Student: The target is an OsmC family protein from Limosilactobacillus, with the sequence MQVAAGTRGFEITFDEPNSTNTGMNPVEILLASFGACQSITATELARKRHFDLRAFWVDVEGDLGREEVDGQKLYKFTEIRYEPHLRSDESDEDIKKFLADVAKSCPVENTLMHGAKFKQTGFVKE

The starting minibinder is GEVEYEEEEYTFEFEEVDENGEEYRMTLRVKVERETDGDNTRIRARVVLDMSPAMLEFLARLNQ

Modelled complex:
Amino acid sequence: MQVAAGTRGFEITFDEPNSTNTGMNPVEILLASFGACQSITATELARKRHFDLRAFWVDVEGDLGREEVDGQKLYKFTEIRYEPHLRSDESDEDIKKFLADVAKSCPVENTLMHGAKFKQTGFVKE
Amino acid sequence: GEVEYEEEEYTFEFEEVDENGEEYRMTLRVKVERETDGDNTRIRARVVLDMSPAMLEFLARLNQ
């Protein structure tokens, strides 16, 4: 089965919050993408393991501010916190183990926790 | 200083049906609360993602 055949990509509008803005700003989208990745990861892992997961959502909280990095003040998230919510009949102990595995398997979480190399490969002047 | 508070809820919906009748459906709901005090901002986002089985398989393959 060719899953992507004829499938349209998502279109996300980036805008500052105000006036005519109907979309999330970029830093809000960052938190939302983390929550979405947690949800995809949790749902797929639960399916593979036959773990009882009847609902899943994530509350994500982040602090934006200035932090000194190598003598420069950088405006960034200084801390990100999250709280998964589940509807499940699994024991609390098994839920804790499950959530730990979700965290280890979440590529967005791994990228935010450990960073990625950034390279500007040039530019195209149009 | 002055503390400013804003909240907003966004819903993003996607639905496609492929040539075999398989439904790729996704609903992403994000409730955002933002509290700003000078240069410091705290953002809270409640993220609820609902996916059809085919969409889950598609997204899980791309993200993992």
């Amino acid at each position: 089965m060719q899953v992507a055949a004829g499938t349209r990509g998502f279109e996300i509008t980036f805008d500052e919050p105000n006036s005519t803005n109907t979309g999330m700003n970029p830093v809000e989208i960052l938190l939302a993408s983390f929550g979405a990745c947690q949800s995809i990861t949790a749902t797929e892992l639960a399916r593979k393991r036959h773990f009882d997961l009847r609902a899943f959502w994530v509350d994500v909280e982040g602090d934006l501010g200035r932090e000194e990095v190598d003598g420069q003040k950088l405006y960034k998230f200084t801390e990100i916190r999250y709280e998964p919510h589940l509807r499940s009949d699994e024991s609390d102990e098994d839920i804790k183990k499950f959530l730990a595995d979700v965290a280890k398997s979440c590529p967005v979480e791994n990228t935010l926790m450990h960073g990625a190399k950034f390279k500007q490969t040039g530019f195209v002047k149009e | 200083g002055e503390v400013e508070y804003e909240e907003e809820e966004y819903t993003f919906e996607f639905e496609e049906v492929d040539e075999n009748g398989e439904e790729y459906r996704m609903t992403l709901r994000v409730k955002v609360e933002r509290e700003t005090d000078g240069d410091n901002t705290r953002i809270r986002a409640r993220v609820v993602l609902d996916m059809s089985p085919a969409m889950l398989e598609f997204l899980a393959r791309l993200n993992q």

Tutor: Every structure and binding effect here is a model prediction, and none is an experimental finding.

Student: Does F12Y+A45K+V48I compromise predicted binding relative to the starting design?

Tutor: Yes, severely, leaving no reliable pose. Originally, binder Phe12 lies against target Met24, Val48 against target Trp57, and Ala45 pairs its backbone with target Val60. A long, charged lysine may fit that paired strand poorly, but any of the three could be responsible.

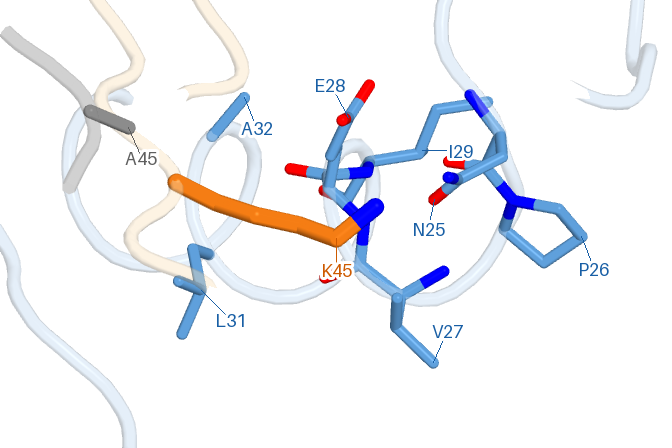
A45K overlaid on the earlier pose near target Glu28, Leu31 and Ala32, with the old side chain gray, the new one orange and target residues blue. Throughout, dashed lines are the polar contacts of just the one model drawn; the text counts only contacts that most of the models share.

Student: Would the V47F+L49H+Q64F variant bind less well?

Tutor: Yes, far less well, by prediction. The binder's third strand normally sets Val47 against target Ala32 and Gly35, and Leu49 against Ala36, Ser39 and Ile40; binder Gln64 has no stable contact. The variant cannot be placed confidently, perhaps because rings crowd that helical surface.

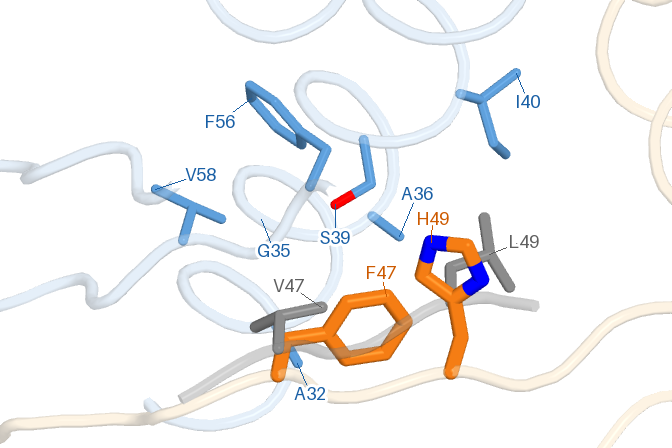
V47F and L49H near target Ala32, Gly35, Ala36, Ser39 and Ile40.

Student: How would you describe the impact of M26V+L49W+A60R?

Tutor: Strongly negative, most likely, with no dependable pose. Binder Met26 originally touches target Phe10, and Ala60 touches target Glu44. A ring again replaces Leu49, which suggests limited room there, though the other substitutions could contribute.

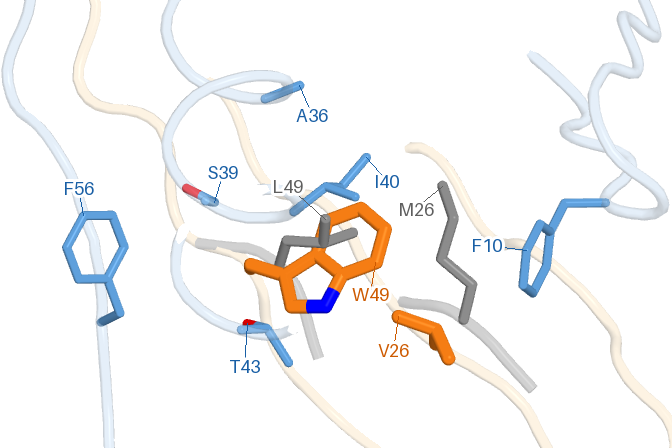
L49W and M26V near target Phe10, Ala36, Ser39 and Ile40.

Student: Might R44Q be expected to bind more poorly?

Tutor: No; binding should be similar. Binder Arg44 trades its salt bridge with target Glu61 for a glutamine hydrogen bond and keeps the packing, although binder Thr41 and Ile43 lose packing on target Leu64. The charge seems dispensable. The starting design remains the current lead.

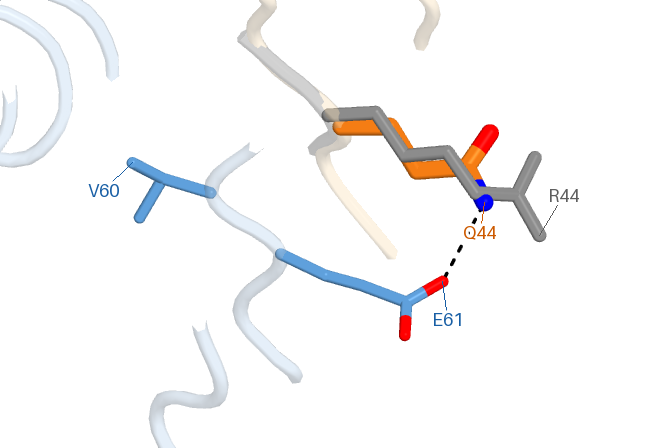
R44Q beside target Val60 and Glu61.

Student: Does R34K+I43S+L56M compromise binding?

Tutor: Yes, it is predicted to do so badly, and no convincing pose emerges. In the lead, Arg34 forms a salt bridge with target Glu28, Leu56 meets target Thr43 and Glu44, and Ile43 nestles among target Val27, Glu28, Leu31 and Leu64. Small, polar serine is my main suspect, since it would leave that largely hydrophobic patch unfilled.

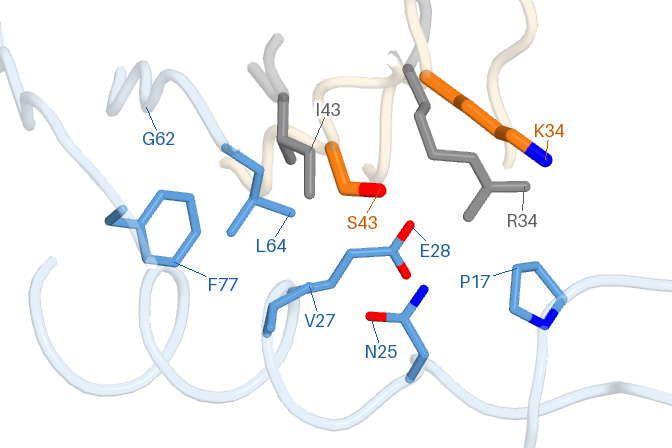
I43S and R34K overlaid on the earlier pose near target Val27, Glu28 and Leu64.

Student: Would M51L+L56A bind less well?

Tutor: Yes, less well, in the model. Binder Leu51 loses methionine's contact with target Ile40. On the binder's helix, Ala56 only grazes target Thr43, whereas leucine covers both Thr43 and Glu44. Both replacements seem to lack reach.

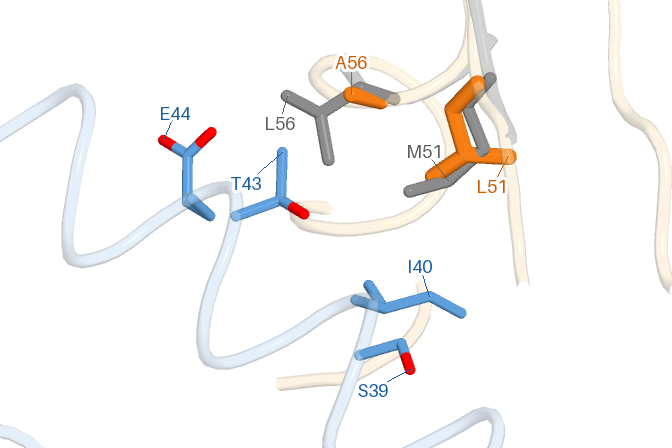
L56A and M51L near target Ile40, Thr43 and Glu44.

Student: What is the impact of E8R+A45E?

Tutor: Positive, most likely, so this becomes the current lead. Binder position 8 has no consistent contact before or after. Glu45 keeps alanine's backbone pairing with target Val60, adds packing on target Glu28 and Leu31, and hydrogen-bonds to the backbone of Ala32. That plausibly explains the gain, though neither substitution is tested alone.

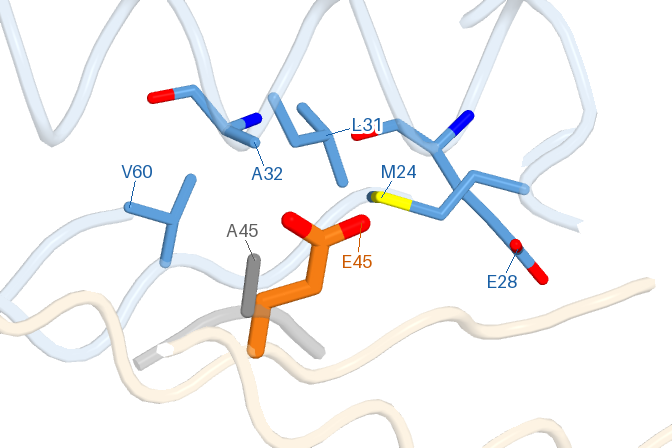
A45E among target Glu28, Leu31, Ala32 and Val60.

Student: Might F12Y+D39E+T41V be expected to bind more poorly?

Tutor: No; it should bind better, and it becomes the current lead. Binder Tyr12 adds target Ile12 to its Met24 contact. The longer Glu39 keeps the salt bridge with target Arg66, now packs against it too, and gains a backbone hydrogen bond to target Tyr75. Val41 keeps threonine's pairing and packing with target Leu64. Elsewhere, binder Arg8 hydrogen-bonds to target Asn21, and binder Val32 reaches Met24. The credit cannot be divided, but Tyr12 is evidently tolerable here.

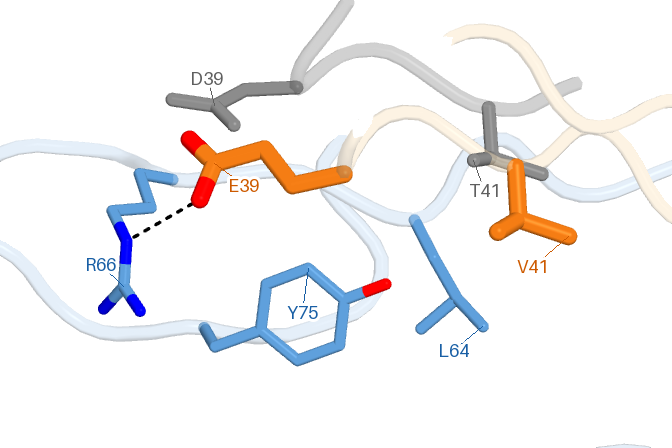
T41V and D39E near target Leu64, Arg66 and Tyr75.

Student: Does R44M compromise binding?

Tutor: No, it is predicted to match the lead, which stays. Methionine packs on target Glu61 without the salt bridge, and binder Arg8 loses its bond to Asn21. As with glutamine, a long side chain seems sufficient.

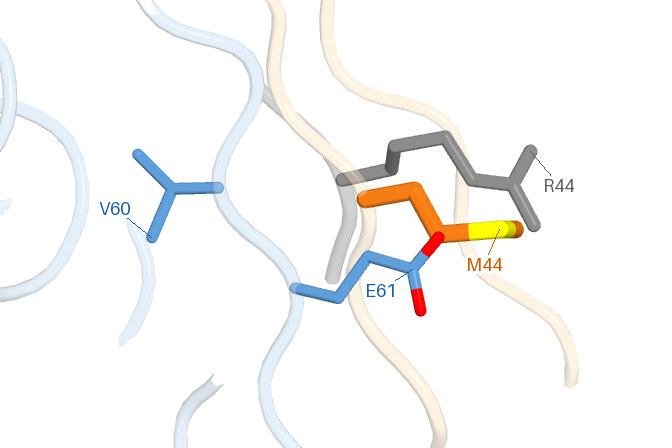
R44M beside target Val60 and Glu61.

Student: Would R8Y+E45I+L49V bind less well?

Tutor: Yes, the prediction is weaker binding. Binder Tyr8 loses arginine's contacts with target Asn21. Ile45 retains packing but cannot hydrogen-bond through its side chain to target Ala32, and the shorter Val49 misses target Ile40. New contacts from binder Tyr10 and Val47 apparently fail to compensate.

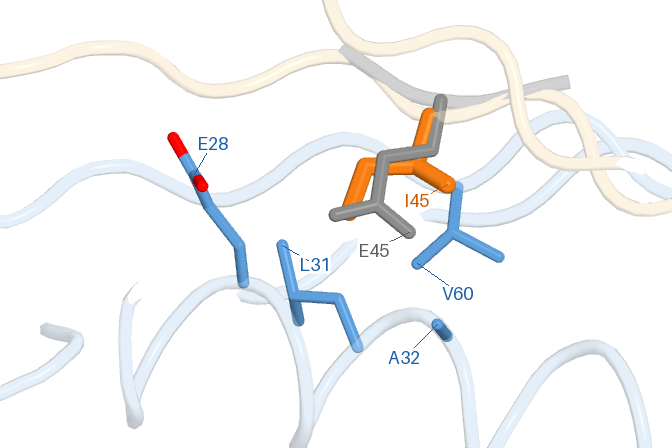
E45I among target Glu28, Leu31, Ala32 and Val60.

Student: How would you describe the impact of T11V?

Tutor: Negligible, most likely. Neither threonine nor valine at this position on the binder's first strand makes lasting contact with the target, so we keep the lead.

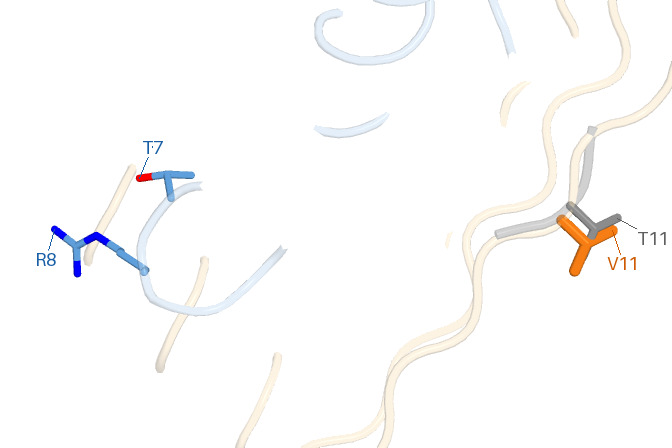
T11V with target Thr7 and Arg8.

Student: Might R8Y alone be expected to bind more poorly?

Tutor: No; binding should be similar, so Arg8 stays. Tyrosine exchanges the contacts with target Asn21 for packing and a hydrogen bond with target Glu28, while binder Tyr10 bonds to the backbone of target Gly23. The earlier loss with R8Y+E45I+L49V therefore probably comes from position 45, 49 or both.

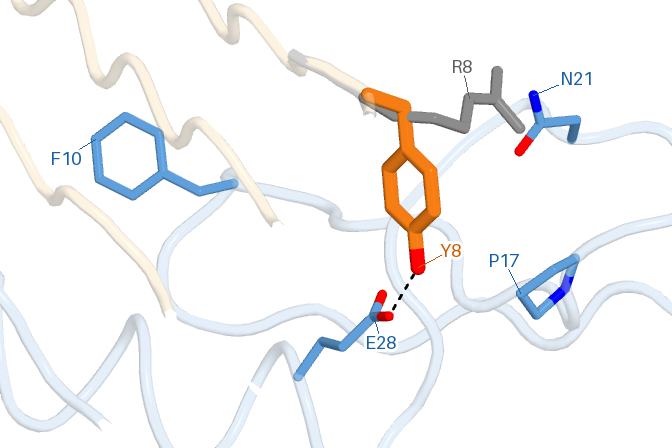
R8Y near target Asn21 and Glu28.

Student: Does E57H compromise binding?

Tutor: No, its computed binding matches the lead's. Neither side chain at this spot on the binder's helix engages the target steadily, and the substitution is not kept.

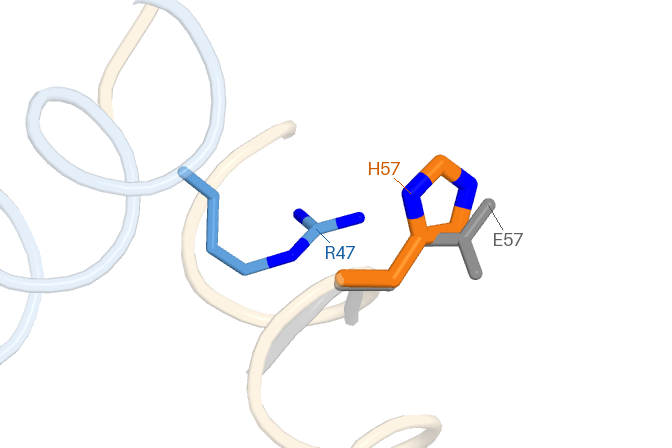
E57H with target Arg47.

Student: Would V41F+R46V bind less well?

Tutor: Yes, much less well, the model suggests, with no trustworthy pose. In the lead, Val41 pairs with target Leu64, while Arg46 lies against target Trp57 and forms a salt bridge with Asp59. Valine could hardly replace those arginine contacts, and phenylalanine might crowd Leu64; either could disrupt the strand pairing.

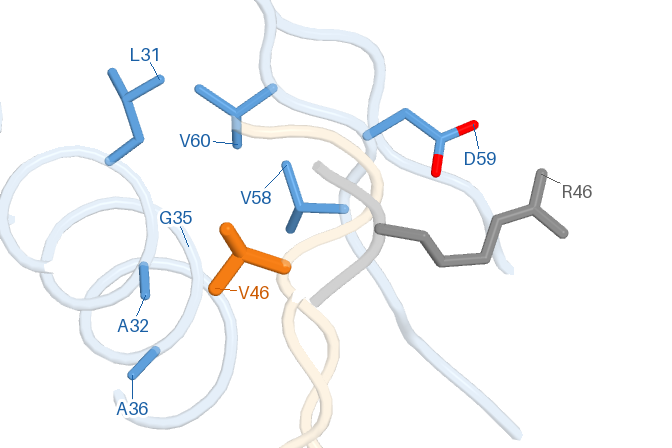
R46V overlaid on the earlier pose near target Val58, Asp59 and Val60.

Student: What is the impact of Y10K+E13M+V30M?

Tutor: Negative, most likely. Binder Lys10 keeps touching target Met24 and bonds to the backbone of Thr22, but loses tyrosine's packing on Gly23. Met30 meets target Met24 and Ala32 as valine does, and position 13 stays out of contact. Binder Arg8 even gains a salt bridge with target Glu28, and Val47 a contact with Ala32. Losing the ring may matter, but the contacts give no clear explanation.

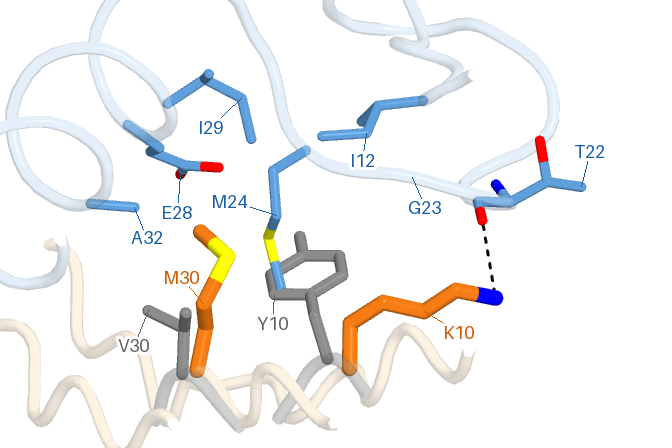
Y10K and V30M near target Thr22, Gly23, Met24 and Ala32.

Student: Might E39F+E57Q+L59F be expected to bind more poorly?

Tutor: Yes, poorer binding is expected. Binder Phe39 gives up target Arg66 and Tyr75 and merely brushes Leu64. Gln57 scarcely meets target Arg47. Phe59 adds target Phe10 to its Ile40 contact, but binder Leu56 loses target Glu44. Removing the acid opposite Arg66 is a plausible cause.

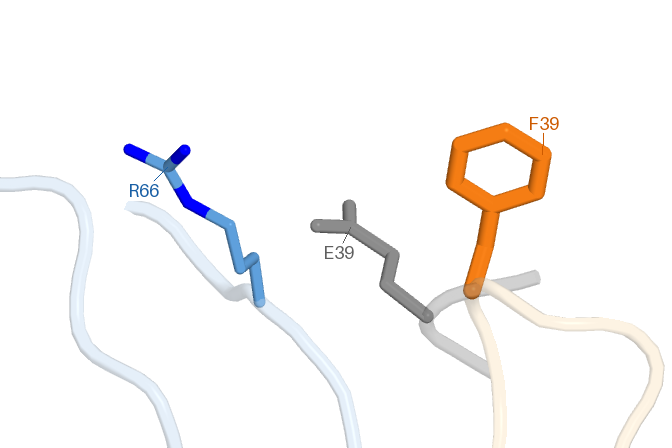
E39F with target Arg66.

Student: Does N63L compromise binding?

Tutor: No, it's a predicted improvement and becomes the current lead. Near the end of the binder's helix, Asn63 hardly reaches target Pro107, whereas leucine packs against both Pro107 and Ile40. A hydrophobic side chain apparently suits this nonpolar patch, even though binder Arg8 loses its bond to Asn21.

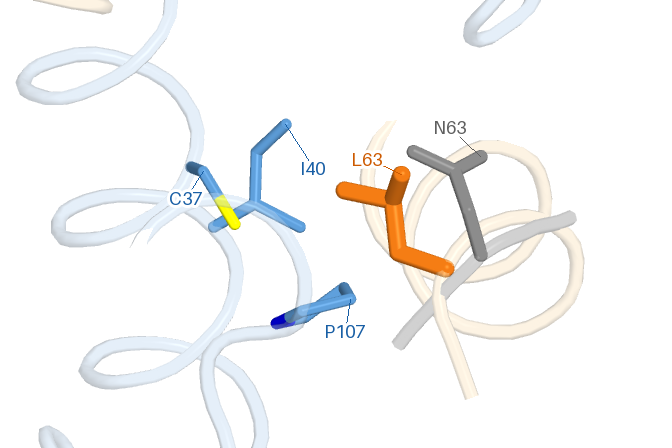
N63L near target Cys37, Ile40 and Pro107.

Student: Would E39N+L63A bind less well?

Tutor: Yes, less well, by prediction. Binder Asn39 keeps the backbone bond to target Tyr75 but loses the salt bridge and packing with Arg66. Ala63 loses target Ile40 and only skims Pro107. Either loss could account for the result.

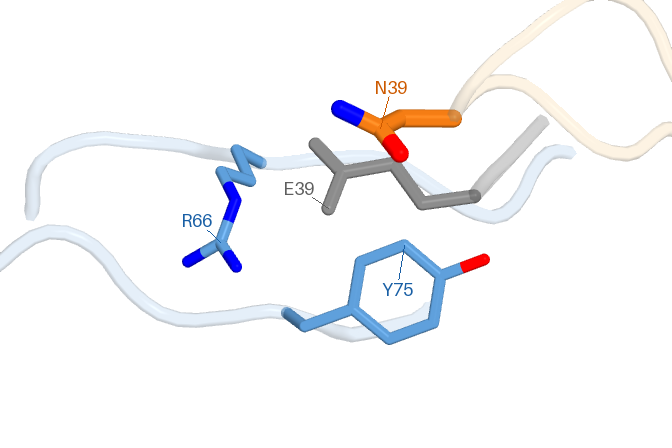
E39N near target Arg66 and Tyr75.

Student: How would you describe the impact of E16M+E45D?

Tutor: Negative, most likely. Binder Met16 loses glutamate's contact with target Met1. Asp45 keeps the interactions with target Leu31, Ala32 and Val60 but no longer reaches Glu28, while binder Val47 gains Ala32. Glutamate's extra length may matter, though position 16 could equally be responsible.

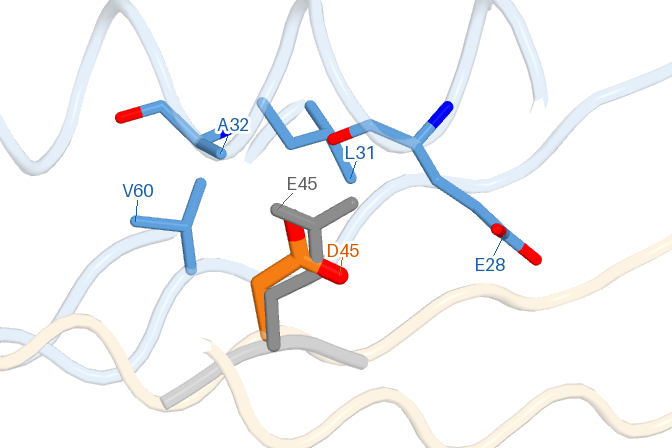
E45D among target Glu28, Leu31, Ala32 and Val60.

Student: Which design comes out best overall?

Tutor: The one carrying E8R+F12Y+D39E+T41V+A45E+N63L. It has a confidently modelled interface and is predicted to bind far better than the start: GEVEYEEREYTYEFEEVDENGEEYRMTLRVKVERETDGENVRIRERVVLDMSPAMLEFLARLLQ

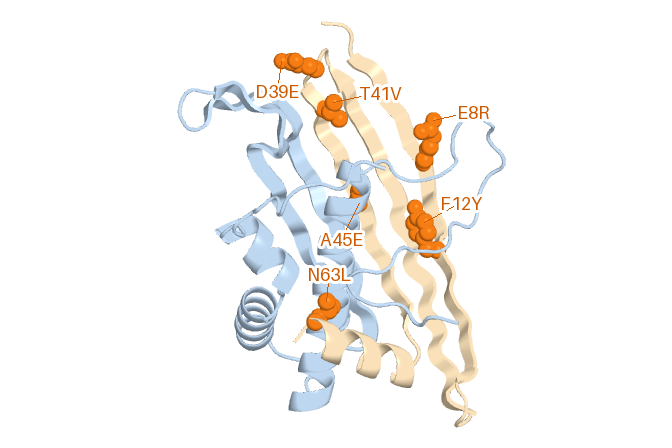
The final complex, with the target pale blue, the binder pale orange and the side chains that differ from the start as orange spheres.

Student: What does this target want from a binder?

Tutor: The predictions favor a strand whose backbone pairs through binder positions 41, 43, 45 and 47 with target Leu64, Gly62, Val60 and Val58. Along it, they favor aliphatic side chains at 41, 43, 47 and 49, glutamate at 45 for packing and a hydrogen bond to target Ala32, and arginine at 46 opposite target Trp57 and Asp59. In the preceding loop, they favor glutamate at 39 facing target Arg66.

Around target Ile40, they favor hydrophobic side chains with enough reach: Leu49, Met51, Leu56, Leu59 and Leu63. Around target Met24, they favor the binder's Tyr10 and Tyr12. Binder positions 8, 11, 44 and 57 tolerate the single substitutions tried.

The predictions argue against rings at binder positions 41, 47 and 49, shorter side chains at 43, 46, 49, 56 and 63, and losing the acid at 39. Those warnings come from combined substitutions, so each is an inference; among the gains, only Leu63 is demonstrated in the model on its own.